# Side-chain swaps in a nanobody modelled against ribosomal protein uL24

The target is large ribosomal subunit protein uL24 from Caldicellulosiruptor saccharolyticus, possibly a single domain of it: MPNKVHVKKGDTVVVISGKYKGKQGKVLTVLPKDKKVVVEGVNIVKKHVRPNPKMPQGGIITQEAPIWACKVMLVCPKCNKPTRIGHRFIQEGEEEKKVRTCKKCGEIID

The starting binder is a nanobody (VHH), numbered sequentially along its chain: QVQLVESGGGLVQPGGSLRLSCAASGFTFSDYLMGWYRQAPGKQRELVARFYSDVNIYYADSVKGRFTISGDNAKNTVYLQMNSLKPEDTAVYYCNAFNLDGDVDDDDNDYWGQGTQVTVSS

The site combines strands and loops of the target. It offers basic side chains (K21, K81, R84, K104), polar ones (Q24, N80) and nonpolar surface around P82. The nanobody meets it with CDR2, CDR3 and a few CDR1 and framework residues.

All structures and binding effects here are predicted by computation, and none is an experimental measurement. Each step makes two swaps in the working design, the best sequence so far, and is judged against it. Residues belong to the binder unless assigned to the target.

## Step 1. Positions 100 and 110

The first swaps, both in CDR3, are L to V at position 100 and D to M at position 110. L100 rests against target K21, and D110 forms a salt bridge with target K81. The variant underperforms in silico by a wide margin and is dropped. It cannot be placed reliably on the target, perhaps because V has less reach and M has no charge to offer a lysine.

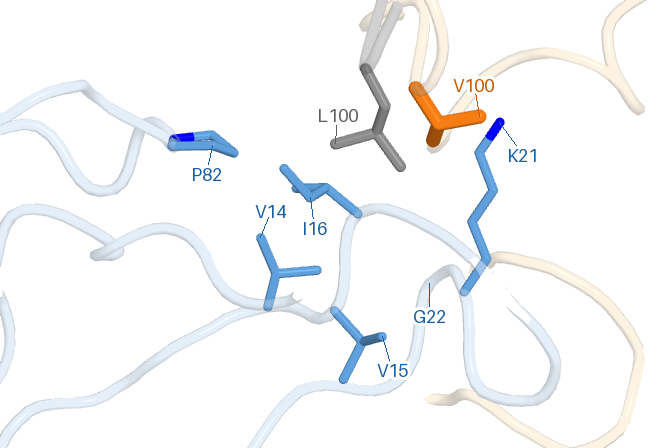
L to V at position 100 is overlaid on the earlier pose near target V14, I16 and K21, with the old side chain gray, the new one orange and target residues blue. Dashes in these pictures mark polar contacts in a single prediction; a bond that most other predictions lack is treated as absent in the text.

## Step 2. Positions 56 and 104

In CDR2, N56 lies against target G22 and K23, while V104 in CDR3 touches target R84. The swaps are N to A at position 56 and V to P at position 104. Together they are predicted to be severely damaging. No dependable pose emerges, so the contacts cannot show which is responsible.

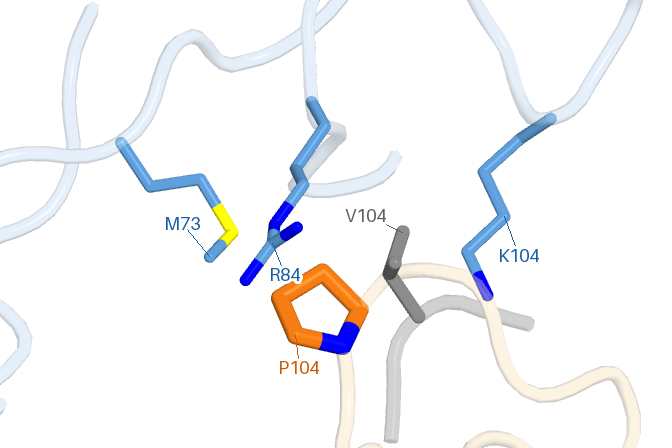
V to P at position 104 is shown with target M73, R84 and K104.

## Step 3. Positions 50 and 56

This step combines R to Y at position 50 with N to E at position 56, both in CDR2. R50 hydrogen-bonds to target Q24 and the backbone of target N80, and N56 contacts target G22 and K23. The pair heavily underperforms in silico, and its placement is uncertain. Arginine can donate hydrogen bonds in several directions, which a single tyrosine hydroxyl probably cannot reproduce.

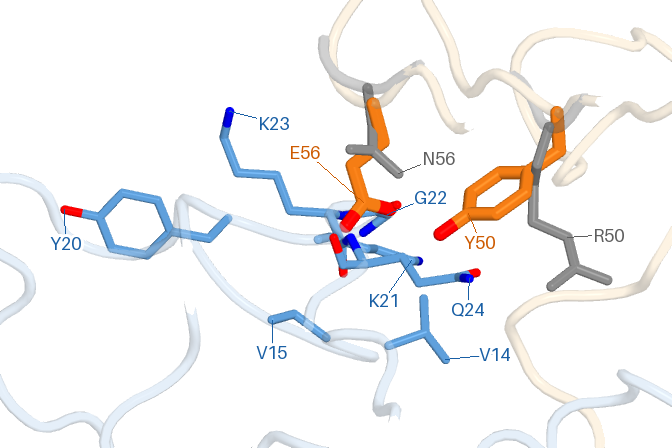
R to Y at position 50 and N to E at position 56 are overlaid on the earlier pose near target G22, K23 and Q24.

## Step 4. Positions 56 and 101

Next come N to I at position 56, beside target G22 and K23, and D to E at position 101, where CDR3 forms a salt bridge with target K21. The combination is predicted to be damaging, and the model settles on no convincing complex. Since E keeps the charge, its extra length may matter, though so may the loss of polarity at position 56.

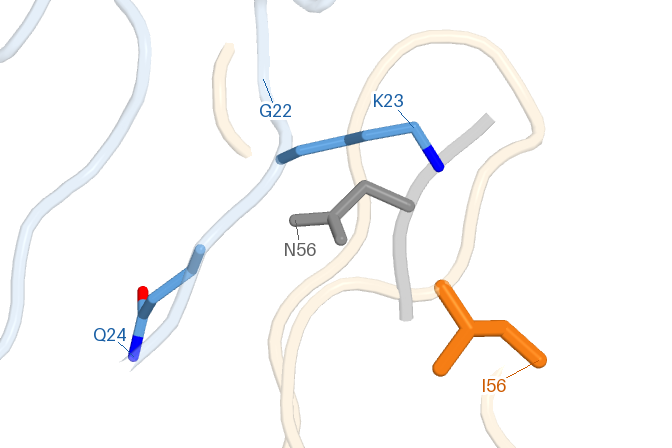
N to I at position 56 is overlaid on the earlier pose beside target G22, K23 and Q24.

## Step 5. Positions 50 and 110

R to Q at position 50 and D to S at position 110 replace charged residues with neutral polar ones. R50 bonds to target Q24 and N80, and D110 pairs with target K81. In silico, the variant underperforms badly, with no trustworthy pose. The shorter side chains plausibly weaken two separate polar anchors at once.

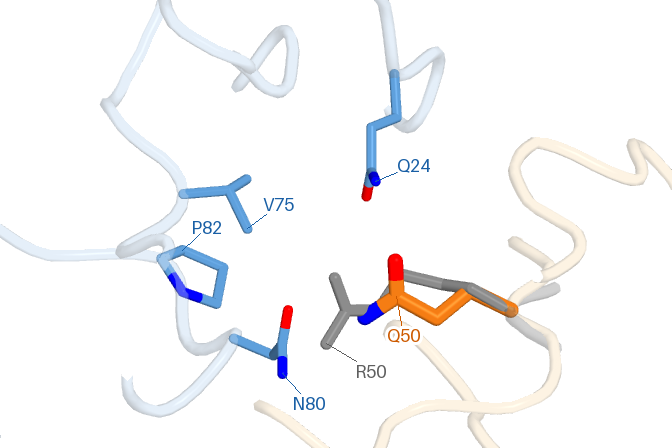
R to Q at position 50 is overlaid on the earlier pose near target Q24, N80 and P82.

## Step 6. Positions 52 and 109

Y52 in CDR2 sits on target K21 and G22, whereas N109 in CDR3 only grazes target K104. The swaps are Y to W at position 52 and N to Y at position 109. This variant underperforms in silico and has no well-defined placement. The larger indole may fit poorly against the target backbone at G22, but Y109 could also be responsible.

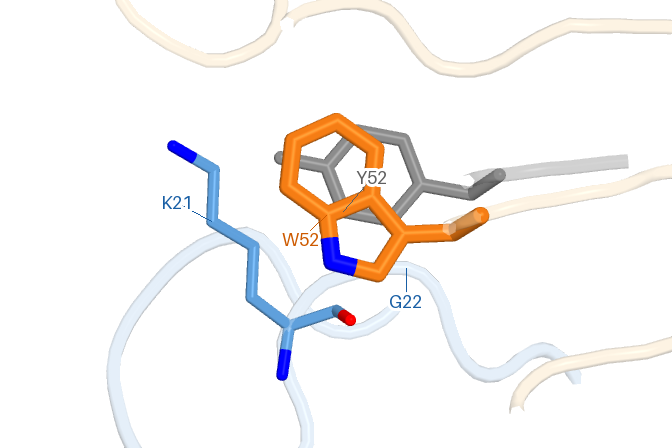
Y to W at position 52 is shown with target K21 and G22.

## Step 7. Positions 52 and 104

Y to F at position 52 removes a hydroxyl from the ring on target K21 and G22. It accompanies V to P at position 104, next to target R84. The pair is predicted to be advantageous and enters the working design.

F52 preserves the ring's contacts. P104 keeps R84, adds target M73 and makes a backbone hydrogen bond to target K104. Proline restricts backbone motion and may hold CDR3 in a suitable shape, although neither swap is tested alone. Its presence here shifts suspicion for step 2 toward A56.

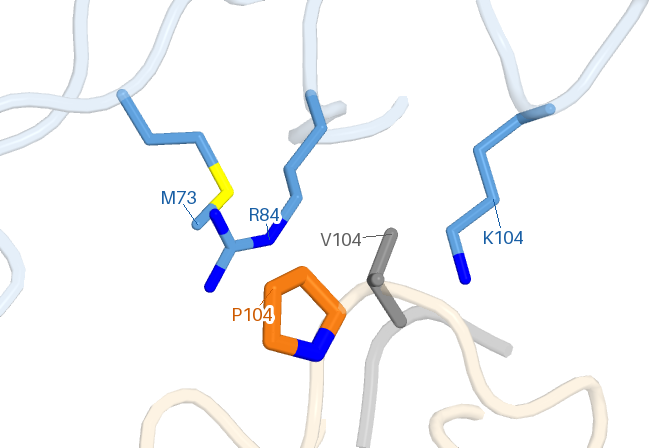
V to P at position 104 is shown among target M73, R84 and K104.

## Step 8. Positions 58 and 109

The swaps are Y to S at position 58, a CDR2 residue lying against target Q24, and N to Q at position 109, at the edge of target K104. The result underperforms in silico. Q109 gains a hydrogen bond to K104, but S58 scarcely reaches Q24. The new bond apparently does not make up for the missing ring.

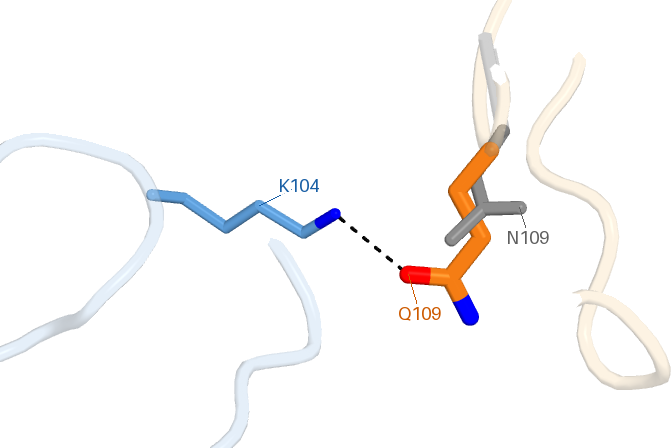
N to Q at position 109 is shown with target K104.

## Step 9. Positions 56 and 109

N56 now hydrogen-bonds to the backbone of target K21 as well as touching target G22 and K23, while N109 still brushes target K104. N to A at position 56 is paired with N to F at position 109. The prediction is strongly damaging, and the pose is unresolved. Alanine cannot make that side-chain hydrogen bond, though this may be only part of the explanation.

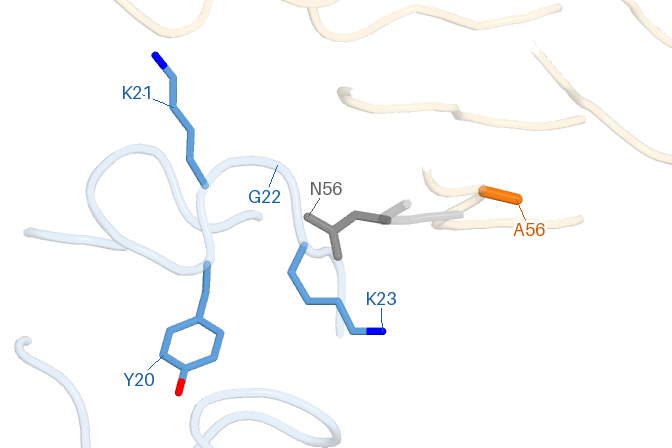
N to A at position 56 is overlaid on the earlier pose near target K21, G22 and K23.

## Step 10. Positions 58 and 109

Here Y to T at position 58 accompanies N to F at position 109. Y58 contacts target Q24, and N109 skims target K104. The variant underperforms in silico, leaving the working design unchanged.

T58 makes little contact with Q24, while F109 settles on target P82. F98 gains target K81 and D103 pairs with target R84, but D106 loses a backbone hydrogen bond to target K104, and D110 trades its K81 salt bridge for one with K104. As in step 8, shrinking position 58 may outweigh the gains.

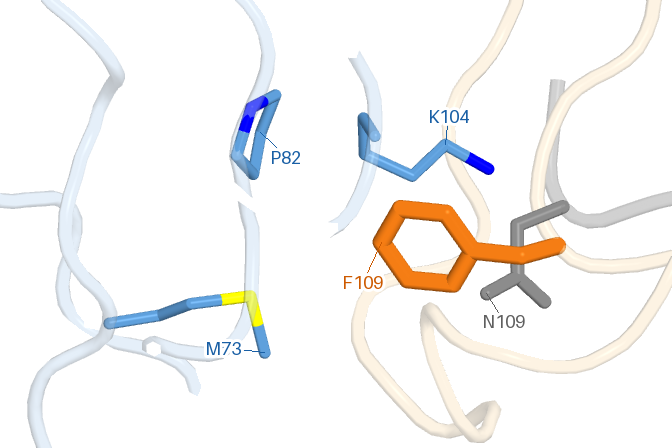
N to F at position 109 is shown with target M73, P82 and K104.

## Step 11. Positions 109 and 110

N to F at position 109, on the fringe of target K104, is combined with D to E at position 110, the partner of target K81. The variant outperforms the working design in silico by a large margin and replaces it.

F109 lies against target P82 and K104, and E110 forms salt bridges with both K81 and K104. The ring probably suits the nonpolar surfaces of proline and the lysine stem, while the longer acid spans two charges that D110 meets only one at a time. Credit belongs to the pair.

Elsewhere, F98 gains target K81 and I57 gains target G22 and Q24. N56 lets go of target K21 and K23, and Y58 of Q24.

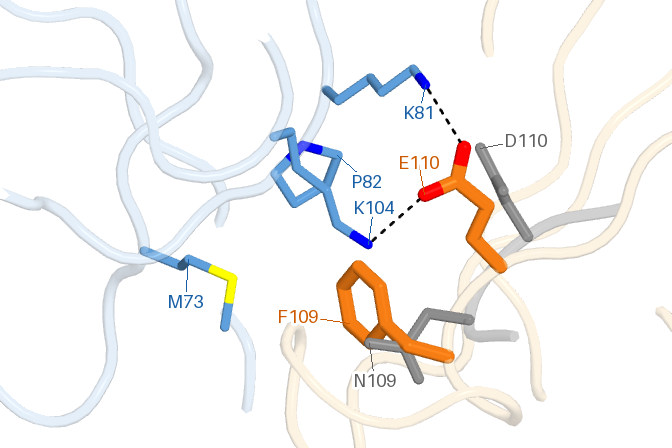
N to F at position 109 and D to E at position 110 are shown with target K81, P82 and K104.

## Step 12. Positions 56 and 108

The swaps are N to A at position 56 and D to E at position 108 in CDR3, neither of which now has a persistent target contact. They are predicted to be highly damaging. The new residues also stay clear of the target, yet I57 loses target Q24 and L100 loses target V14. Direct contacts do not explain this. Given the earlier A56 variants, N56 may help shape CDR2.

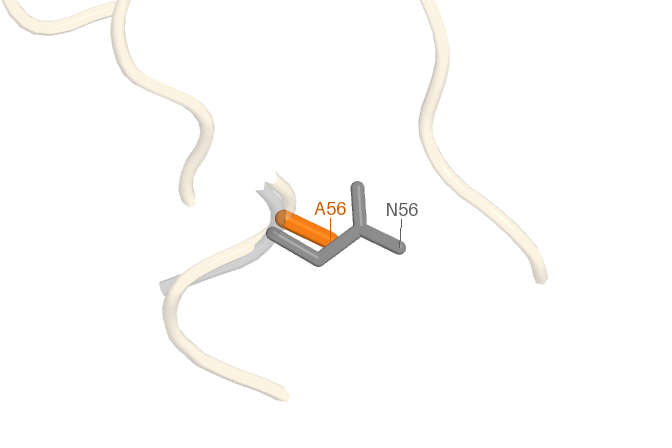
N to A at position 56 is shown, with no target residue close enough to draw.

## Step 13. Positions 101 and 105

D101 and D105 in CDR3 form salt bridges with target K21 and R84, respectively. With D to L at position 101 and D to S at position 105, the design greatly underperforms in silico. No credible pose remains, plausibly because neither replacement can balance a positive charge.

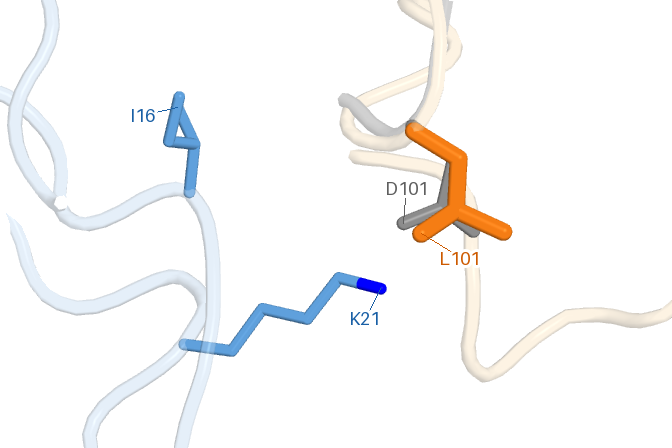
D to L at position 101 is shown with target I16 and K21.

## Step 14. Positions 101 and 104

This step makes D to E at position 101, opposite target K21, and P to G at position 104, which contacts target M73, R84 and K104. The predicted effect is very damaging, and the binder's placement is doubtful. Glycine removes proline's contact surface and rigidity, which may loosen CDR3. E101, also present in step 4, may contribute.

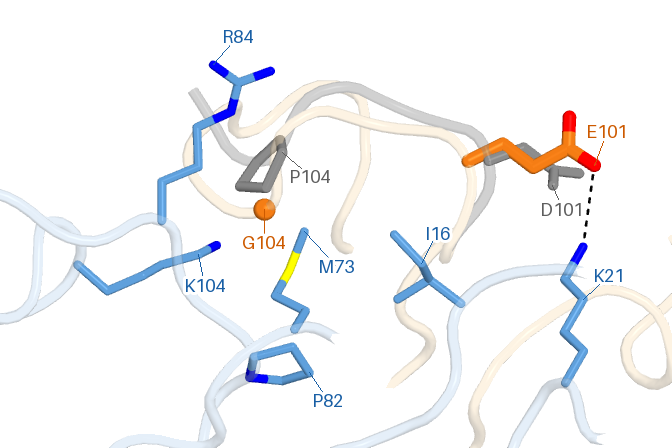
D to E at position 101 and P to G at position 104 are shown with target K21, M73, R84 and K104.

## Step 15. Positions 98 and 105

F98 in CDR3 covers target K81 and P82, and D105 pairs with target R84. The swaps, F to D at position 98 and D to E at position 105, yield a design that underperforms sharply in silico.

D98 forms a salt bridge with K81, and E105 switches to target K103. Meanwhile, F109 loses P82, L100 loses target V14 and I57 loses target Q24. New charge pairs seem a poor substitute for aromatic cover over P82.

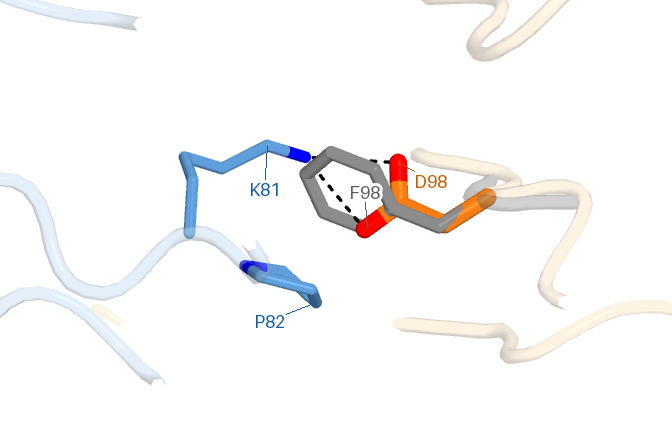
F to D at position 98 is shown with target K81 and P82.

## Step 16. Positions 103 and 109

D to S at position 103 alters another CDR3 partner of target R84, and F to I at position 109 changes the residue on target P82 and K104. The pair is predicted to be seriously damaging.

S103 holds no lasting contact, and I109 hardly meets K104. F98 shifts from target K81 to K104, and I57 leaves target G22 and Q24 as N56 regains target K21 and K23. The lost charge, the lost flat ring or both probably account for the decline.

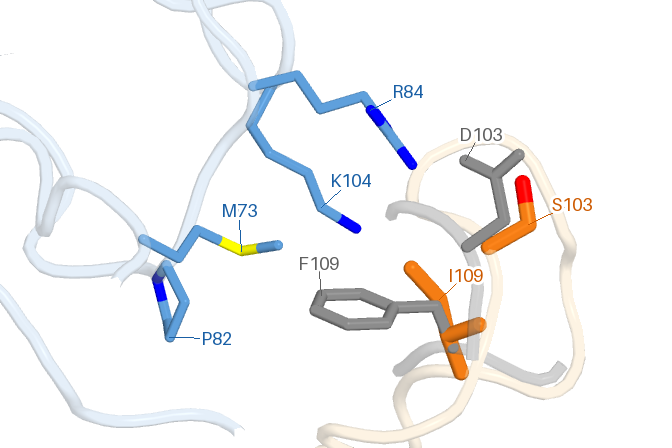
D to S at position 103 and F to I at position 109 are shown with target P82, R84 and K104.

## Step 17. Positions 100 and 101

L100 nestles against target V14, I16 and K21, and D101 pairs with that same lysine. The swaps are L to M at position 100 and D to F at position 101. The variant underperforms substantially in silico and yields no reliable complex. F cannot form the salt bridge, and the more flexible M may fit the nonpolar patch less well.

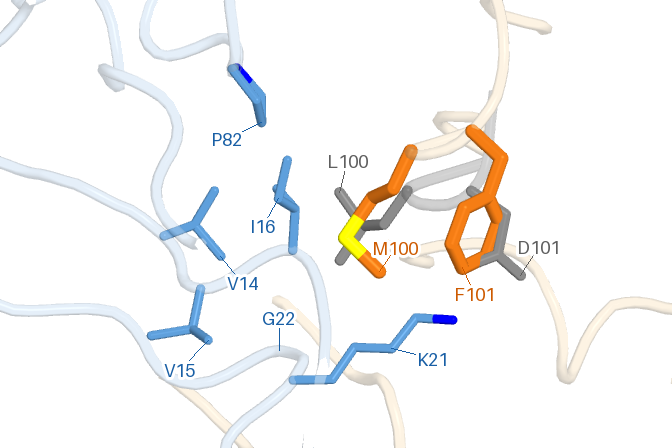
L to M at position 100 and D to F at position 101 are overlaid on the earlier pose near target V14, I16 and K21.

## What the target asks of a binder

The best design overall comes from step 11 and carries F52, P104, F109 and E110: QVQLVESGGGLVQPGGSLRLSCAASGFTFSDYLMGWYRQAPGKQRELVARFFSDVNIYYADSVKGRFTISGDNAKNTVYLQMNSLKPEDTAVYYCNAFNLDGDPDDDDFEYWGQGTQVTVSS

It far outperforms the start in silico, although its predicted interface is only moderately confident.

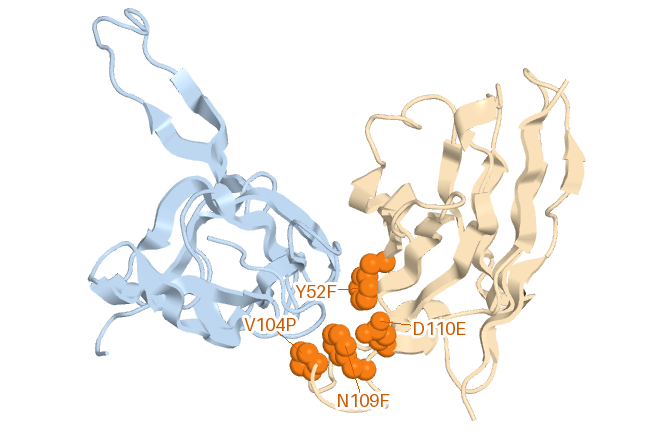
The final complex shows the target in pale blue and the binder in pale orange, with side chains that differ from the start as orange spheres.

The predictions favor an acidic CDR3 matched to the target's basic residues: D101 for K21, D103 and D105 for R84, and E110 for K81 and K104. Length appears to matter as well as charge, since glutamate features in a gain at position 110 but only in losses at 101, 105 and 108.

They also favor nonpolar packing between those charges, with F98 and F109 over target P82, L100 on target V14 and I16, and a rigid P104 by target M73. In CDR2, F52 and I57 cover target G22, and R50 donates hydrogen bonds to target Q24 and the backbone of N80. Framework residues Y37 and L47, never varied, also meet target N80.

Because every swap has a partner, individual contributions remain inferences. On that basis, the predictions argue against neutralizing the interface acids, replacing R50, enlarging position 52 or removing the rings at 58, 98 and 109. They also favor keeping N56, even where it no longer touches the target.